Redesigning an antibody Fv against a Cro/CI family regulator, one variant at a time

The target is a Cro/CI family transcriptional regulator from Pseudomonas, and the sequence used here may be only one domain of it. Proteins of this family typically bind DNA through a helix-turn-helix. The binder is an antibody Fv, with one heavy and one light variable domain. Residues are numbered sequentially along each chain, not by an antibody scheme.

Target sequence: MTVDQAAVFFGGKKRLAAALGLTPAAISMWGDSVPFLRQCQIQVISGGQLRADVDGRETKSSADLEEIVPPISQPDQANKPAGDPSSTEVPA

Starting design: VH: QVQLQQSGAELARPGASVKLSCKASGYTFTDSAIQWLKQRPGQGLEWIGAIHIKYDVTKFTQKFKDKATLTADKSSTTAYMQLSSLASEDSAVYYCARGEGENYNFDYWGQGTTLTVSS VL: QAVVTQESALTTSPGETVTLTCRSSTGAVTDIDEANWVQEKPDHLFTGLIGGTSDRIPGVPARFSGSLIGDKAALIITGAQTEDEAIYFCALGLPITIVFGGGTKLTVL

Folding the sequences together gives this model.
């Protein structure tokens, strides 16, 4: 899935960020591609209606993430981390 | 003028399928979502799901995930909802509504299509 | 599953200000719920009024406004008119669905 597809599914980047416990700025740092771990989270949250790209090649071209942003340390619910986005993901 | 014109009333038997249409005009069809809603007599509105035309993204309430299929034809600016394995509880008025941009608001509505499922 | 609750009926008079509310069973309504307000007039005539909690849809009269009041979303009609007699639905966004309230029947006498 692309960032635009994920954002449209959730009803905008603000809502996508809230669903993942991230800020809209963190979403904007991804560029056009959703990081693979975040694609997996989105597949779970969407009830499988969005699917991670699992083609056995790379999900992102040589993206060498120096550091993966850890998940929210205590989301209110797995499917509702909204209202407390404290983590940021740095695209490679 | 933005308009959503829905197909006419449908009568179907249990176990059949039906395909409802929503023809859009007066705006750029690919820039918006078409949302589908169900209203039974004495019941409120139920949101079924949406299709965003440009991104080809569909979204469903879990209850309707296996009941409804959403498609669109860009050349005829028409959205479709197919309902499968019809039962009496599927008898209702079905609406399409436009969702502007990435956000799913409900700015313009179709006139509704009545579906009657009778044994 | 979230339940969205609205007043079943309200009565007002022309020129009065009336407030319709929208409450969620899961907690306080916030901006992330992106409350929508929709008007149904007789013969199933549906019109959107408010999206994103407070954003008036283009062409909607300025007397309609949306906000958060306490833990609820609110539709405020400032200076109600006789043509505002209708059913008003609230909808709240969840991650993968949208939940409508049961609607408020507004009578303008």
């Amino acid at each position: 899935m692309t960032v635009d597809q994920a954002a449209v599914f959730f009803g905008g980047k603000k809502r996508l960020a809230a669903a993942l416990g991230l800020t809209p700025a963190a979403i904007s740092m991804w560029g056009d591609s959703v990081p693979f771990l975040r694609q997996c989270q989105i597949q779970v949250i969407s009830g499988g209606q969005l699917r991670a790209d699992v083609d056995g090649r790379e999900t992102k071209s040589s993206a060498d993430l120096e550091e993966i942003v850890p998940p929210i340390s205590q989301p209110d619910q797995a499917n509702k981390p909204a209202g407390d986005p404290s983590s940021t993901e740095v695209p490679a | 003028q933005v308009q959503l014109q829905q197909s006419g009333a449908e009568l179907a038997r249990p176990g059949a399928s039906v395909k409802l249409s929503c023809k859009a005009s007066g705006y750029t069809f690919t820039d918006s979502a078409i949302q589908w809603l169900k209203q039974r007599p004495g019941q409120g509105l139920e949101w079924i799901g949406a299709i965003h035309i440009k991104y080809d993204v569909t979204k469903f309430t879990q209850k309707f995930k296996d009941k409804a299929t959403l498609t669109a034809d860009k050349s005829s600016t028409t959205a479709y909802m197919q309902l499968s394995s019809l039962a009496s509880e599927d008898s209702a008025v079905y609406y399409c509504a436009r969702g502007e941009g990435e956000n799913y608001n409900f700015d313009y509505w179709g006139q509704g299509t009545t579906l009657t499922v009778s044994s | 599953q979230a339940v969205v609750t609205q007043e079943s009926a309200l009565t007002t008079s022309p020129g009065e200000t009336v407030t319709l509310t929208c409450r969620s069973s899961t907690g306080a309504v916030t901006d992330i719920d992106e409350a929508n307000w929709v008007q149904e007039k007789p013969d199933h005539l549906f019109t959107g009024l408010i999206g994103g909690t407070s954003d008036r849809i283009p062409g909607v009269p300025a007397r309609f406004s949306g906000s958060l009041i306490g833990d609820k979303a609110a539709l405020i009609i400032t200076g109600a008119q006789t043509e505002d007699e209708a059913i008003y639905f609230c909808a709240l966004g969840l991650p993968i669905t949208i939940v409508f309230g049961g609607g408020t029947k507004l009578t303008v006498l």

Nothing here was measured: the structures are models, and every effect on binding is a computational call, based on how confidently a structure prediction model judged the interface.

In the starting model, the heavy chain covered the target's V8 and F9. Heavy H52, Y55 and V57 all sat against V8, with Y55 also touching the target's D4 and V57 reaching Q5 and F9. The side chain of heavy K59 hydrogen-bonded to the backbone of F9, and the backbone of heavy F60 bonded to Q49. Heavy Y104 used its side chain to bond to the backbone of V8. Heavy E102 also lay against V8, but uncomfortably close to D4, which carries the same negative charge.

The light chain handled the neighboring surface. Light I32 rested on the target's K14, R15 and A18, and light E34 lay against R15. The backbones of light I32, G93 and L94 all hydrogen-bonded to R15. Light P95 covered F10, while light I96 touched F9 and S46. That was the first working design.

The first variant carried heavy N103D, light L94F and light P95I. Binding-wise, it was predicted to be about unchanged, so the working design stayed as it was. Heavy 103 had only grazed G11 and G12, and the aspartate still only grazed G11. Light F94 kept the backbone hydrogen bond to R15, which does not depend directly on the side chain. Light I95 still covered F10 and added contact and a backbone hydrogen bond to the target's N79. The pose shifted a little, and heavy E102 now touched G12. The extra contacts at N79 apparently brought no net predicted gain.

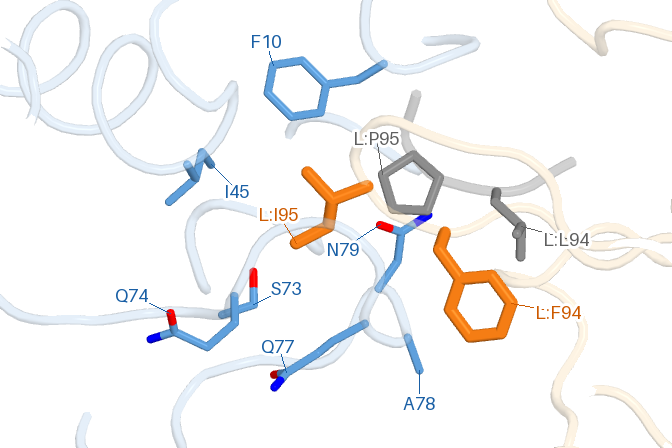
Close-up of light P95I and L94F near target residues F10, I45 and N79, with the old side chains in gray, the new ones in orange and the target's residues in blue. These views use one predicted model apiece and draw its polar contacts as dashes; only those that persist from model to model count as bonds in the text.

Next came heavy Y55I with light I32E. Predicted affinity for this variant went down sharply, and the working design was kept. The model no longer gave a trustworthy placement, so there were no new contacts to read. What was at stake is clear: Y55 had covered D4 and V8, and I32 had sat on K14, R15 and A18. One plausible reason is that glutamate put a charge where a greasy side chain had rested against A18, but the loss of the tyrosine could equally be to blame.

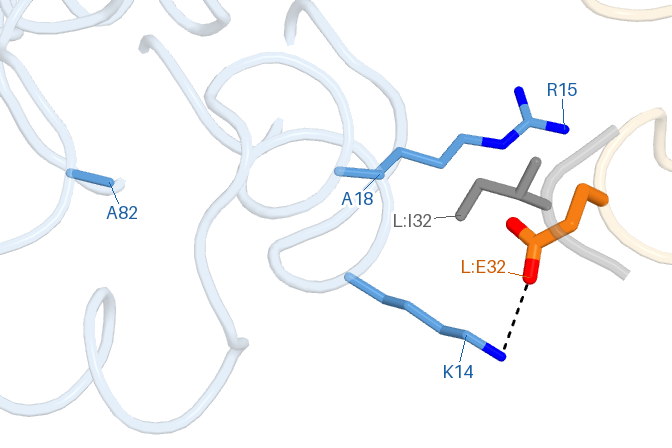
Close-up of light I32E with target residues K14, R15, A18 and A82.

Heavy K59L was then paired with heavy N103T. Versus the working design, this variant was probably a much weaker binder, so it was dropped. Confidence in the pose was lost again. K59 had bonded through its side chain to the backbone of F9 and also lay against that residue, whereas N103 had made only marginal contact with G11 and G12. Leucine cannot form a side-chain hydrogen bond, which is a likely reason for the drop, though the pairing does not prove it.

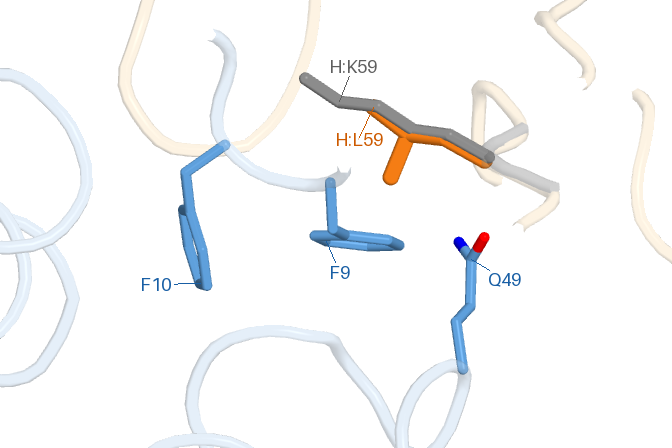
Close-up of heavy K59L, laid onto the earlier design's pose, with target residues F9, F10 and Q49.

The next variant held light E34S and light G93L. Against the target, it was predicted to perform better than the working design, and it became the new working design. The contacts do not explain why. S34 made no lasting contact with the target, so E34's contact with R15 was gone, and the side chain of light I32 also came away from R15. L93 kept the backbone hydrogen bond to R15 that the glycine had made. The two substitutions were never separated, so the credit stays shared.

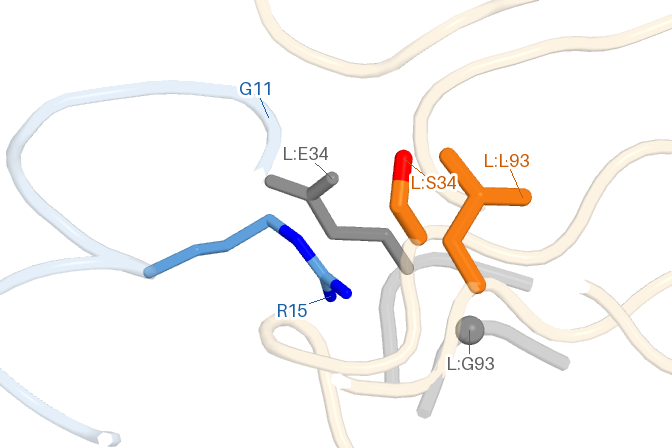
Close-up of light G93L and E34S with target residues G11 and R15.

Heavy V57K, E102D and Y104L followed together. This variant, set against the working design, was predicted to be a far weaker binder, and it was not carried forward. No reliable pose came out. Before the change, V57 had nestled against Q5, V8 and F9, Y104 had bonded to the backbone of V8 and touched G11, and E102 had made only light contact around V8 to K13. A charged lysine is a poor match for the nonpolar V8 and F9, which may have contributed, but leucine at 104 also gave up a hydrogen bond.

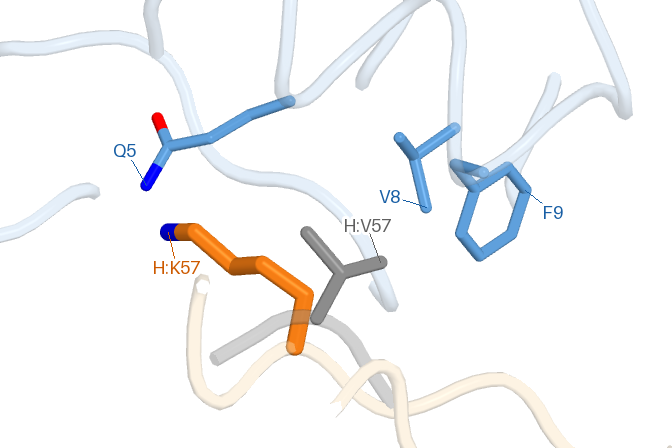
Close-up of heavy V57K, laid onto the earlier design's pose, with target residues Q5, V8 and F9.

Then heavy E102L and heavy Y104V were tried together. In silico, the pair should not noticeably alter affinity for the target, and the working design stayed put. L102 now rested firmly on V8, while V104 lost both the hydrogen bond to V8 and any stable contact. The pose moved, and light I96 let go of F9. The new nonpolar contact from L102 may have offset what Y104 gave up.

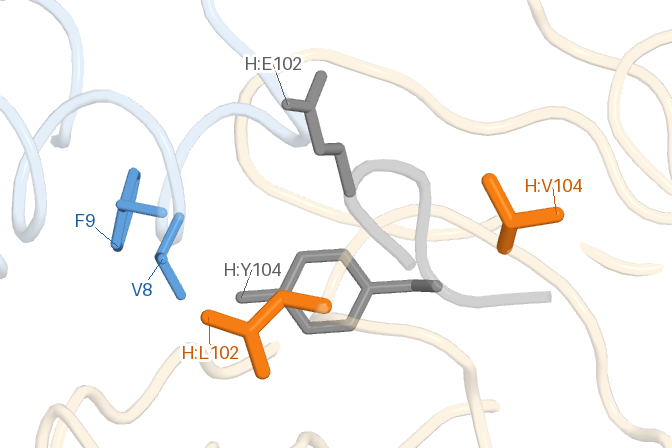
Close-up of heavy E102L and Y104V, the old binder laid onto the new pose, with target residues V8 and F9.

The next variant combined heavy V57P with heavy Y104V. Binding-wise, it was predicted to be badly impaired, and the working design was retained. P57 kept V8 but lost Q5 and F9, and V104 again made no stable contact. Around R15 the bonds were reshuffled: heavy E102 (through its backbone) and heavy N103 now bonded to it, while the backbones of light L93 and L94 no longer did. Y104V had been tolerated alongside E102L, so suspicion falls on proline's poorer coverage at 57, although without L102 the valine may also have cost more.

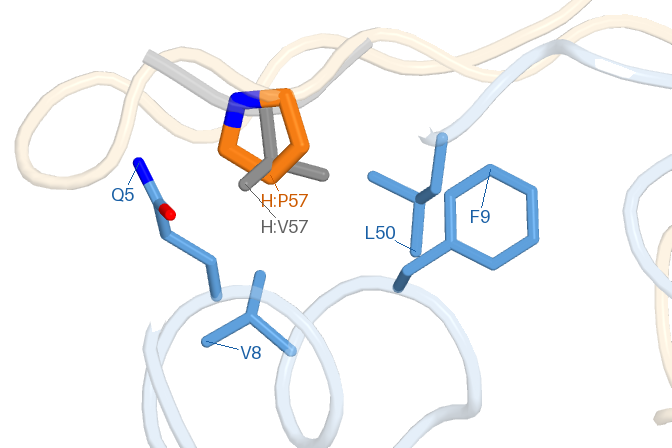
Close-up of heavy V57P with target residues Q5, V8, F9 and L50.

Heavy H52F and light I32M came next. Predicted affinity for this variant went down by a large margin, and it was set aside. The modelled interface was too uncertain to interpret. H52 had sat against V8, and I32 against K14 and A18 with its backbone bonded to R15. Neither new side chain is an obvious mismatch in polarity, so the contacts offer no clear reason.

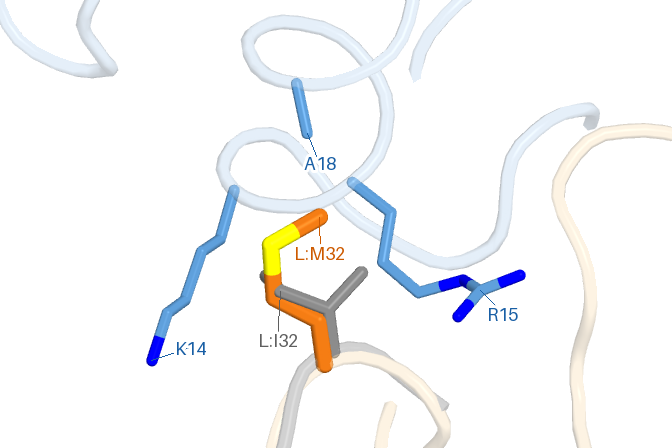
Close-up of light I32M, laid onto the earlier design's pose, with target residues K14, R15 and A18.

Heavy N103H was paired with light I32R. Versus the working design, this variant was probably much the weaker binder, and nothing was carried forward. Once more there was no dependable pose. Heavy 103 had only brushed G11, so the light-chain change is the more obvious suspect: arginine brings a positive charge towards K14 and R15, which are positive themselves. Since glutamate had also fared badly there, though also in company, charge of either sign looks unwelcome at light 32.

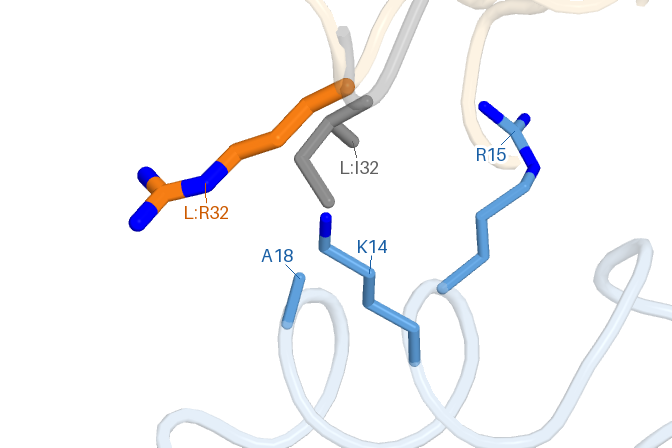
Close-up of light I32R, laid onto the earlier design's pose, with target residues K14, R15 and A18.

The following variant carried light I32M, D33G and L94W. Against the target, it was predicted to perform worse than the working design, which therefore stayed. M32 held K14, R15 and the backbone bond but lost A18. G33 gave up a faint contact with R15, and W94 lost the backbone hydrogen bond to R15. The pose shifted: light L93 swapped its backbone bond for side-chain contact with R15, and F10 passed from P95 to I96. The loss of backbone bonds to R15 may be part of the cost. Methionine at 32 at least proved compatible with a readable pose.

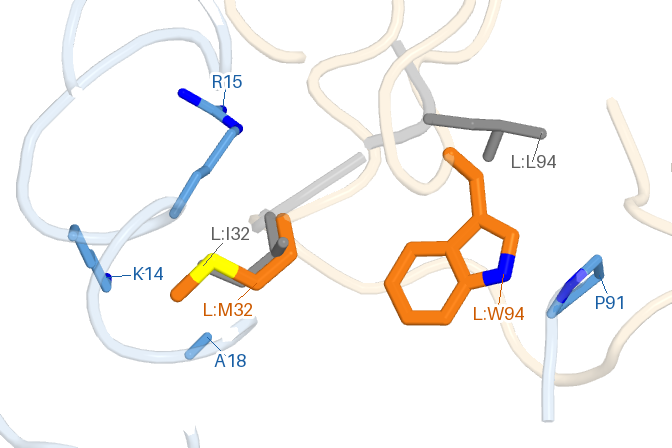
Close-up of light I32M and L94W, the old binder laid onto the new pose, with target residues K14, R15, A18 and P91.

Heavy N103K and light L94F were then combined. This variant, set against the working design, was predicted to be a stronger binder, and it became the new working design. K103 made no stable contact, while F94 kept its backbone bond to R15. Elsewhere, light I32 and L93 both came to rest on R15, and light I96 reached I45. Heavy Y104, however, lost its contacts with V8 and G11. The fuller light-chain contact around R15 may account for the gain, but neither substitution was isolated.

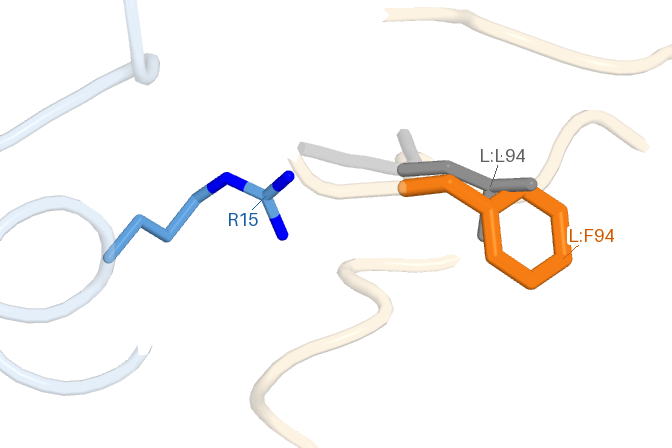
Close-up of light L94F with target residue R15.

Heavy E102Q came with light F94L, which put the original leucine back. In silico, the pair should lower affinity for the target, and the working design was kept. Q102 still touched G12, as E102 had, but L94 no longer bonded to R15 through its backbone, and the pose shifted. That lost bond is a reasonable suspect, though glutamine also removed a negative charge not far from R15.

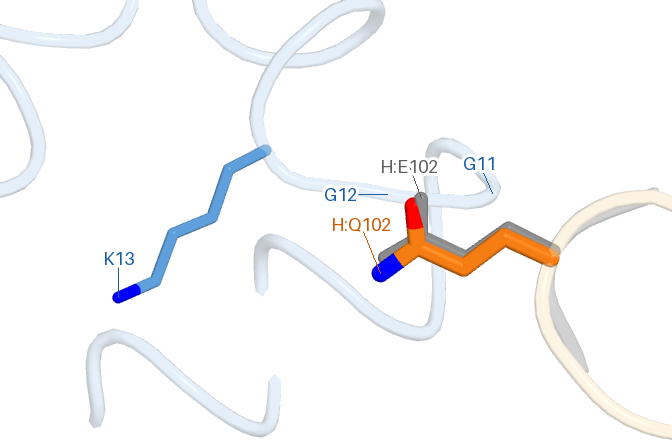
Close-up of heavy E102Q, the old binder laid onto the new pose, with target residues G11, G12 and K13.

Next were heavy K103S, heavy F106L and light D33N. Binding-wise, the variant was predicted to be improved, and it was carried forward as the working design. S103 skimmed G11 and R15, L106 touched nothing on the target, just like F106 before it, and N33 made no lasting contact. Heavy Y104 regained its side-chain bond to the backbone of V8, and the backbone of light D31 bonded to R15. In exchange, the backbones of light L93 and F94 released R15, and I96 left I45. This was a trade of contacts, and it does not show which substitution helped.

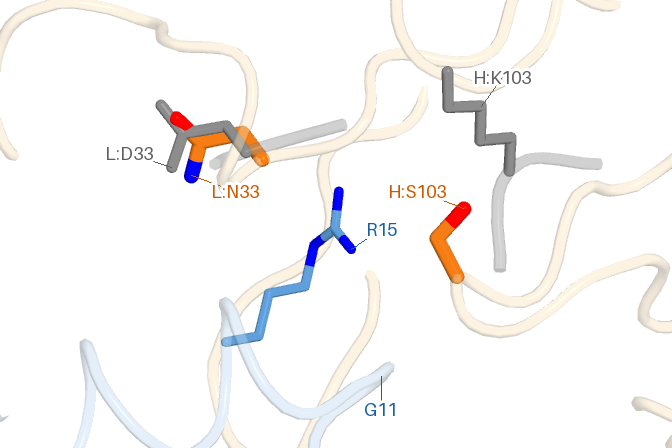
Close-up of heavy K103S and light D33N, the old binder laid onto the new pose, with target residues G11 and R15.

Light I32V and light L93I were tested together. Predicted affinity for this variant went down, and the working design held. V32 kept A18 and its backbone bond to R15, but its side chain no longer covered K14 or R15, and the backbone bond from light D31 disappeared. I93 still lay against R15. Valine is smaller than isoleucine, so thinner coverage at 32 is the likelier reason.

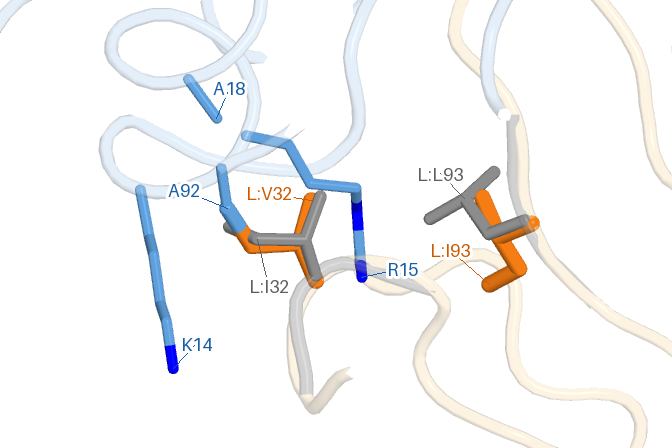
Close-up of light I32V and L93I, the old binder laid onto the new pose, with target residues K14, R15, A18 and A92.

Then came heavy V57I, S103N and Y104F. Versus the working design, this variant was probably the weaker binder, and it was not kept. I57 touched the same Q5, V8 and F9 as valine, and N103 gained a hydrogen bond to R15. F104 still met G11 but lost the bond to the backbone of V8, and heavy Y55 lost D4. Phenylalanine lacks tyrosine's hydroxyl, so that missing bond is a sensible, if unproven, explanation.

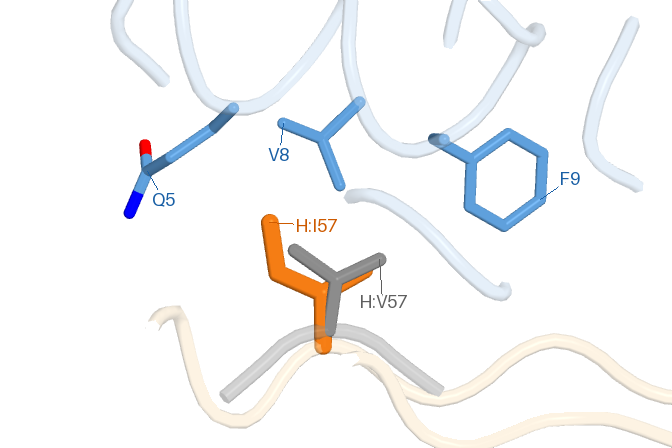
Close-up of heavy V57I, the old binder laid onto the new pose, with target residues Q5, V8 and F9.

Heavy S103N appeared again, now with light P95G. Against the target, the variant was predicted to perform worse than the working design, which stayed. N103 again bonded to R15, but G95 only just met F10. Light I96 moved onto F10 and off S46, I32 lost K14, and D31 lost its backbone bond to R15. Glycine has no side chain with which to cover F10, which probably contributed.

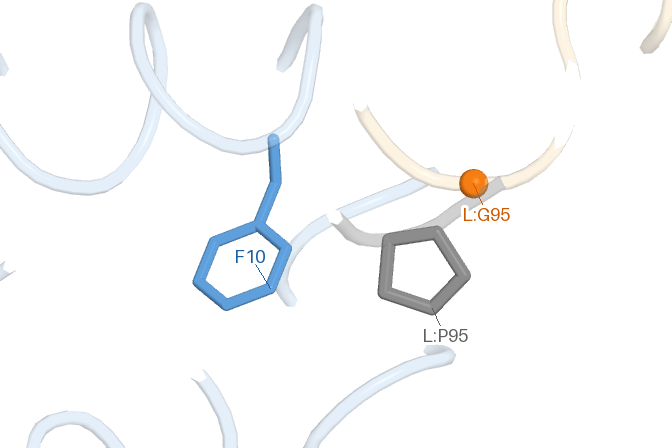
Close-up of light P95G with target residue F10.

Heavy T58N, heavy K59V and light P95L made up the next variant. Set against the working design, it was predicted to be a far weaker binder, and it was rejected. No believable pose emerged. T58 had made slight contact with F9 and Q49, K59 had bonded to the backbone of F9, and P95 had covered F10. Like leucine earlier, valine cannot replace lysine's side-chain hydrogen bond, which makes K59V a strong suspect but not a proven one.

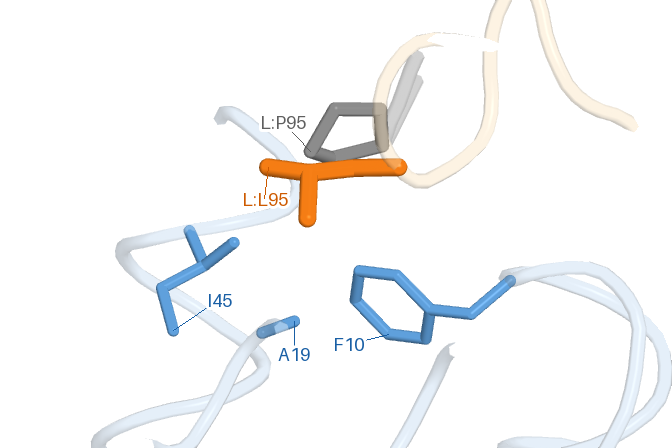
Close-up of light P95L, laid onto the earlier design's pose, with target residues F10, A19 and I45.

The overall best was therefore the variant that introduced K103S, F106L and D33N. Relative to the start, it carries heavy N103S and F106L, and light D33N, E34S, G93L and L94F. It was predicted to be a far stronger binder than the starting design, with a confident modelled interface. In it, heavy E102 forms a salt bridge with R15 and rests on G11 and G12.

Final design: VH: QVQLQQSGAELARPGASVKLSCKASGYTFTDSAIQWLKQRPGQGLEWIGAIHIKYDVTKFTQKFKDKATLTADKSSTTAYMQLSSLASEDSAVYYCARGEGESYNLDYWGQGTTLTVSS VL: QAVVTQESALTTSPGETVTLTCRSSTGAVTDINSANWVQEKPDHLFTGLIGGTSDRIPGVPARFSGSLIGDKAALIITGAQTEDEAIYFCALLFPITIVFGGGTKLTVL

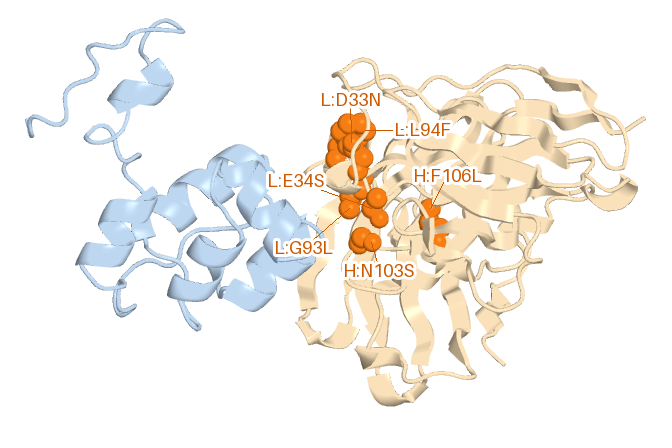
The whole final complex, with the target in pale blue, the binder in pale orange and the side chains that differ from the start as orange spheres.

As for what this target wants, the predictions favor a snug, mostly nonpolar heavy-chain surface over V8 and F9. At heavy 57, keep a compact branched side chain: valine served throughout, isoleucine made the same contacts, and the lysine and proline variants fell far behind. Keep lysine at heavy 59, since both variants with a greasy replacement dropped sharply. H52 and Y55 are best left alone, though each was changed only once and in company. Tyrosine at heavy 104 is favored for its bond to the backbone of V8, but it is not indispensable, as valine was tolerated beside E102L.

On the light chain, position 32 wants an uncharged, nonpolar side chain large enough to span K14, R15 and A18. Isoleucine did best, while every variant with glutamate, arginine, methionine or valine there was predicted to be weaker. Leucine at 93 and phenylalanine at 94 belong to the best design, though neither was tested alone. At 95, proline covers F10 well. Isoleucine was tolerated in one combination, but glycine left F10 nearly bare.

Around R15, a negative charge at heavy 102 looks useful in the final model, yet leucine there once came out even, so it is a preference, not a rule. At heavy 103, serine is favored; asparagine bonded to R15 but sat in two weaker variants. An added hydrogen bond, then, is no guarantee of a better predicted binder. Above all, the predictions favor keeping charge away from the nonpolar patches and keeping F10 covered.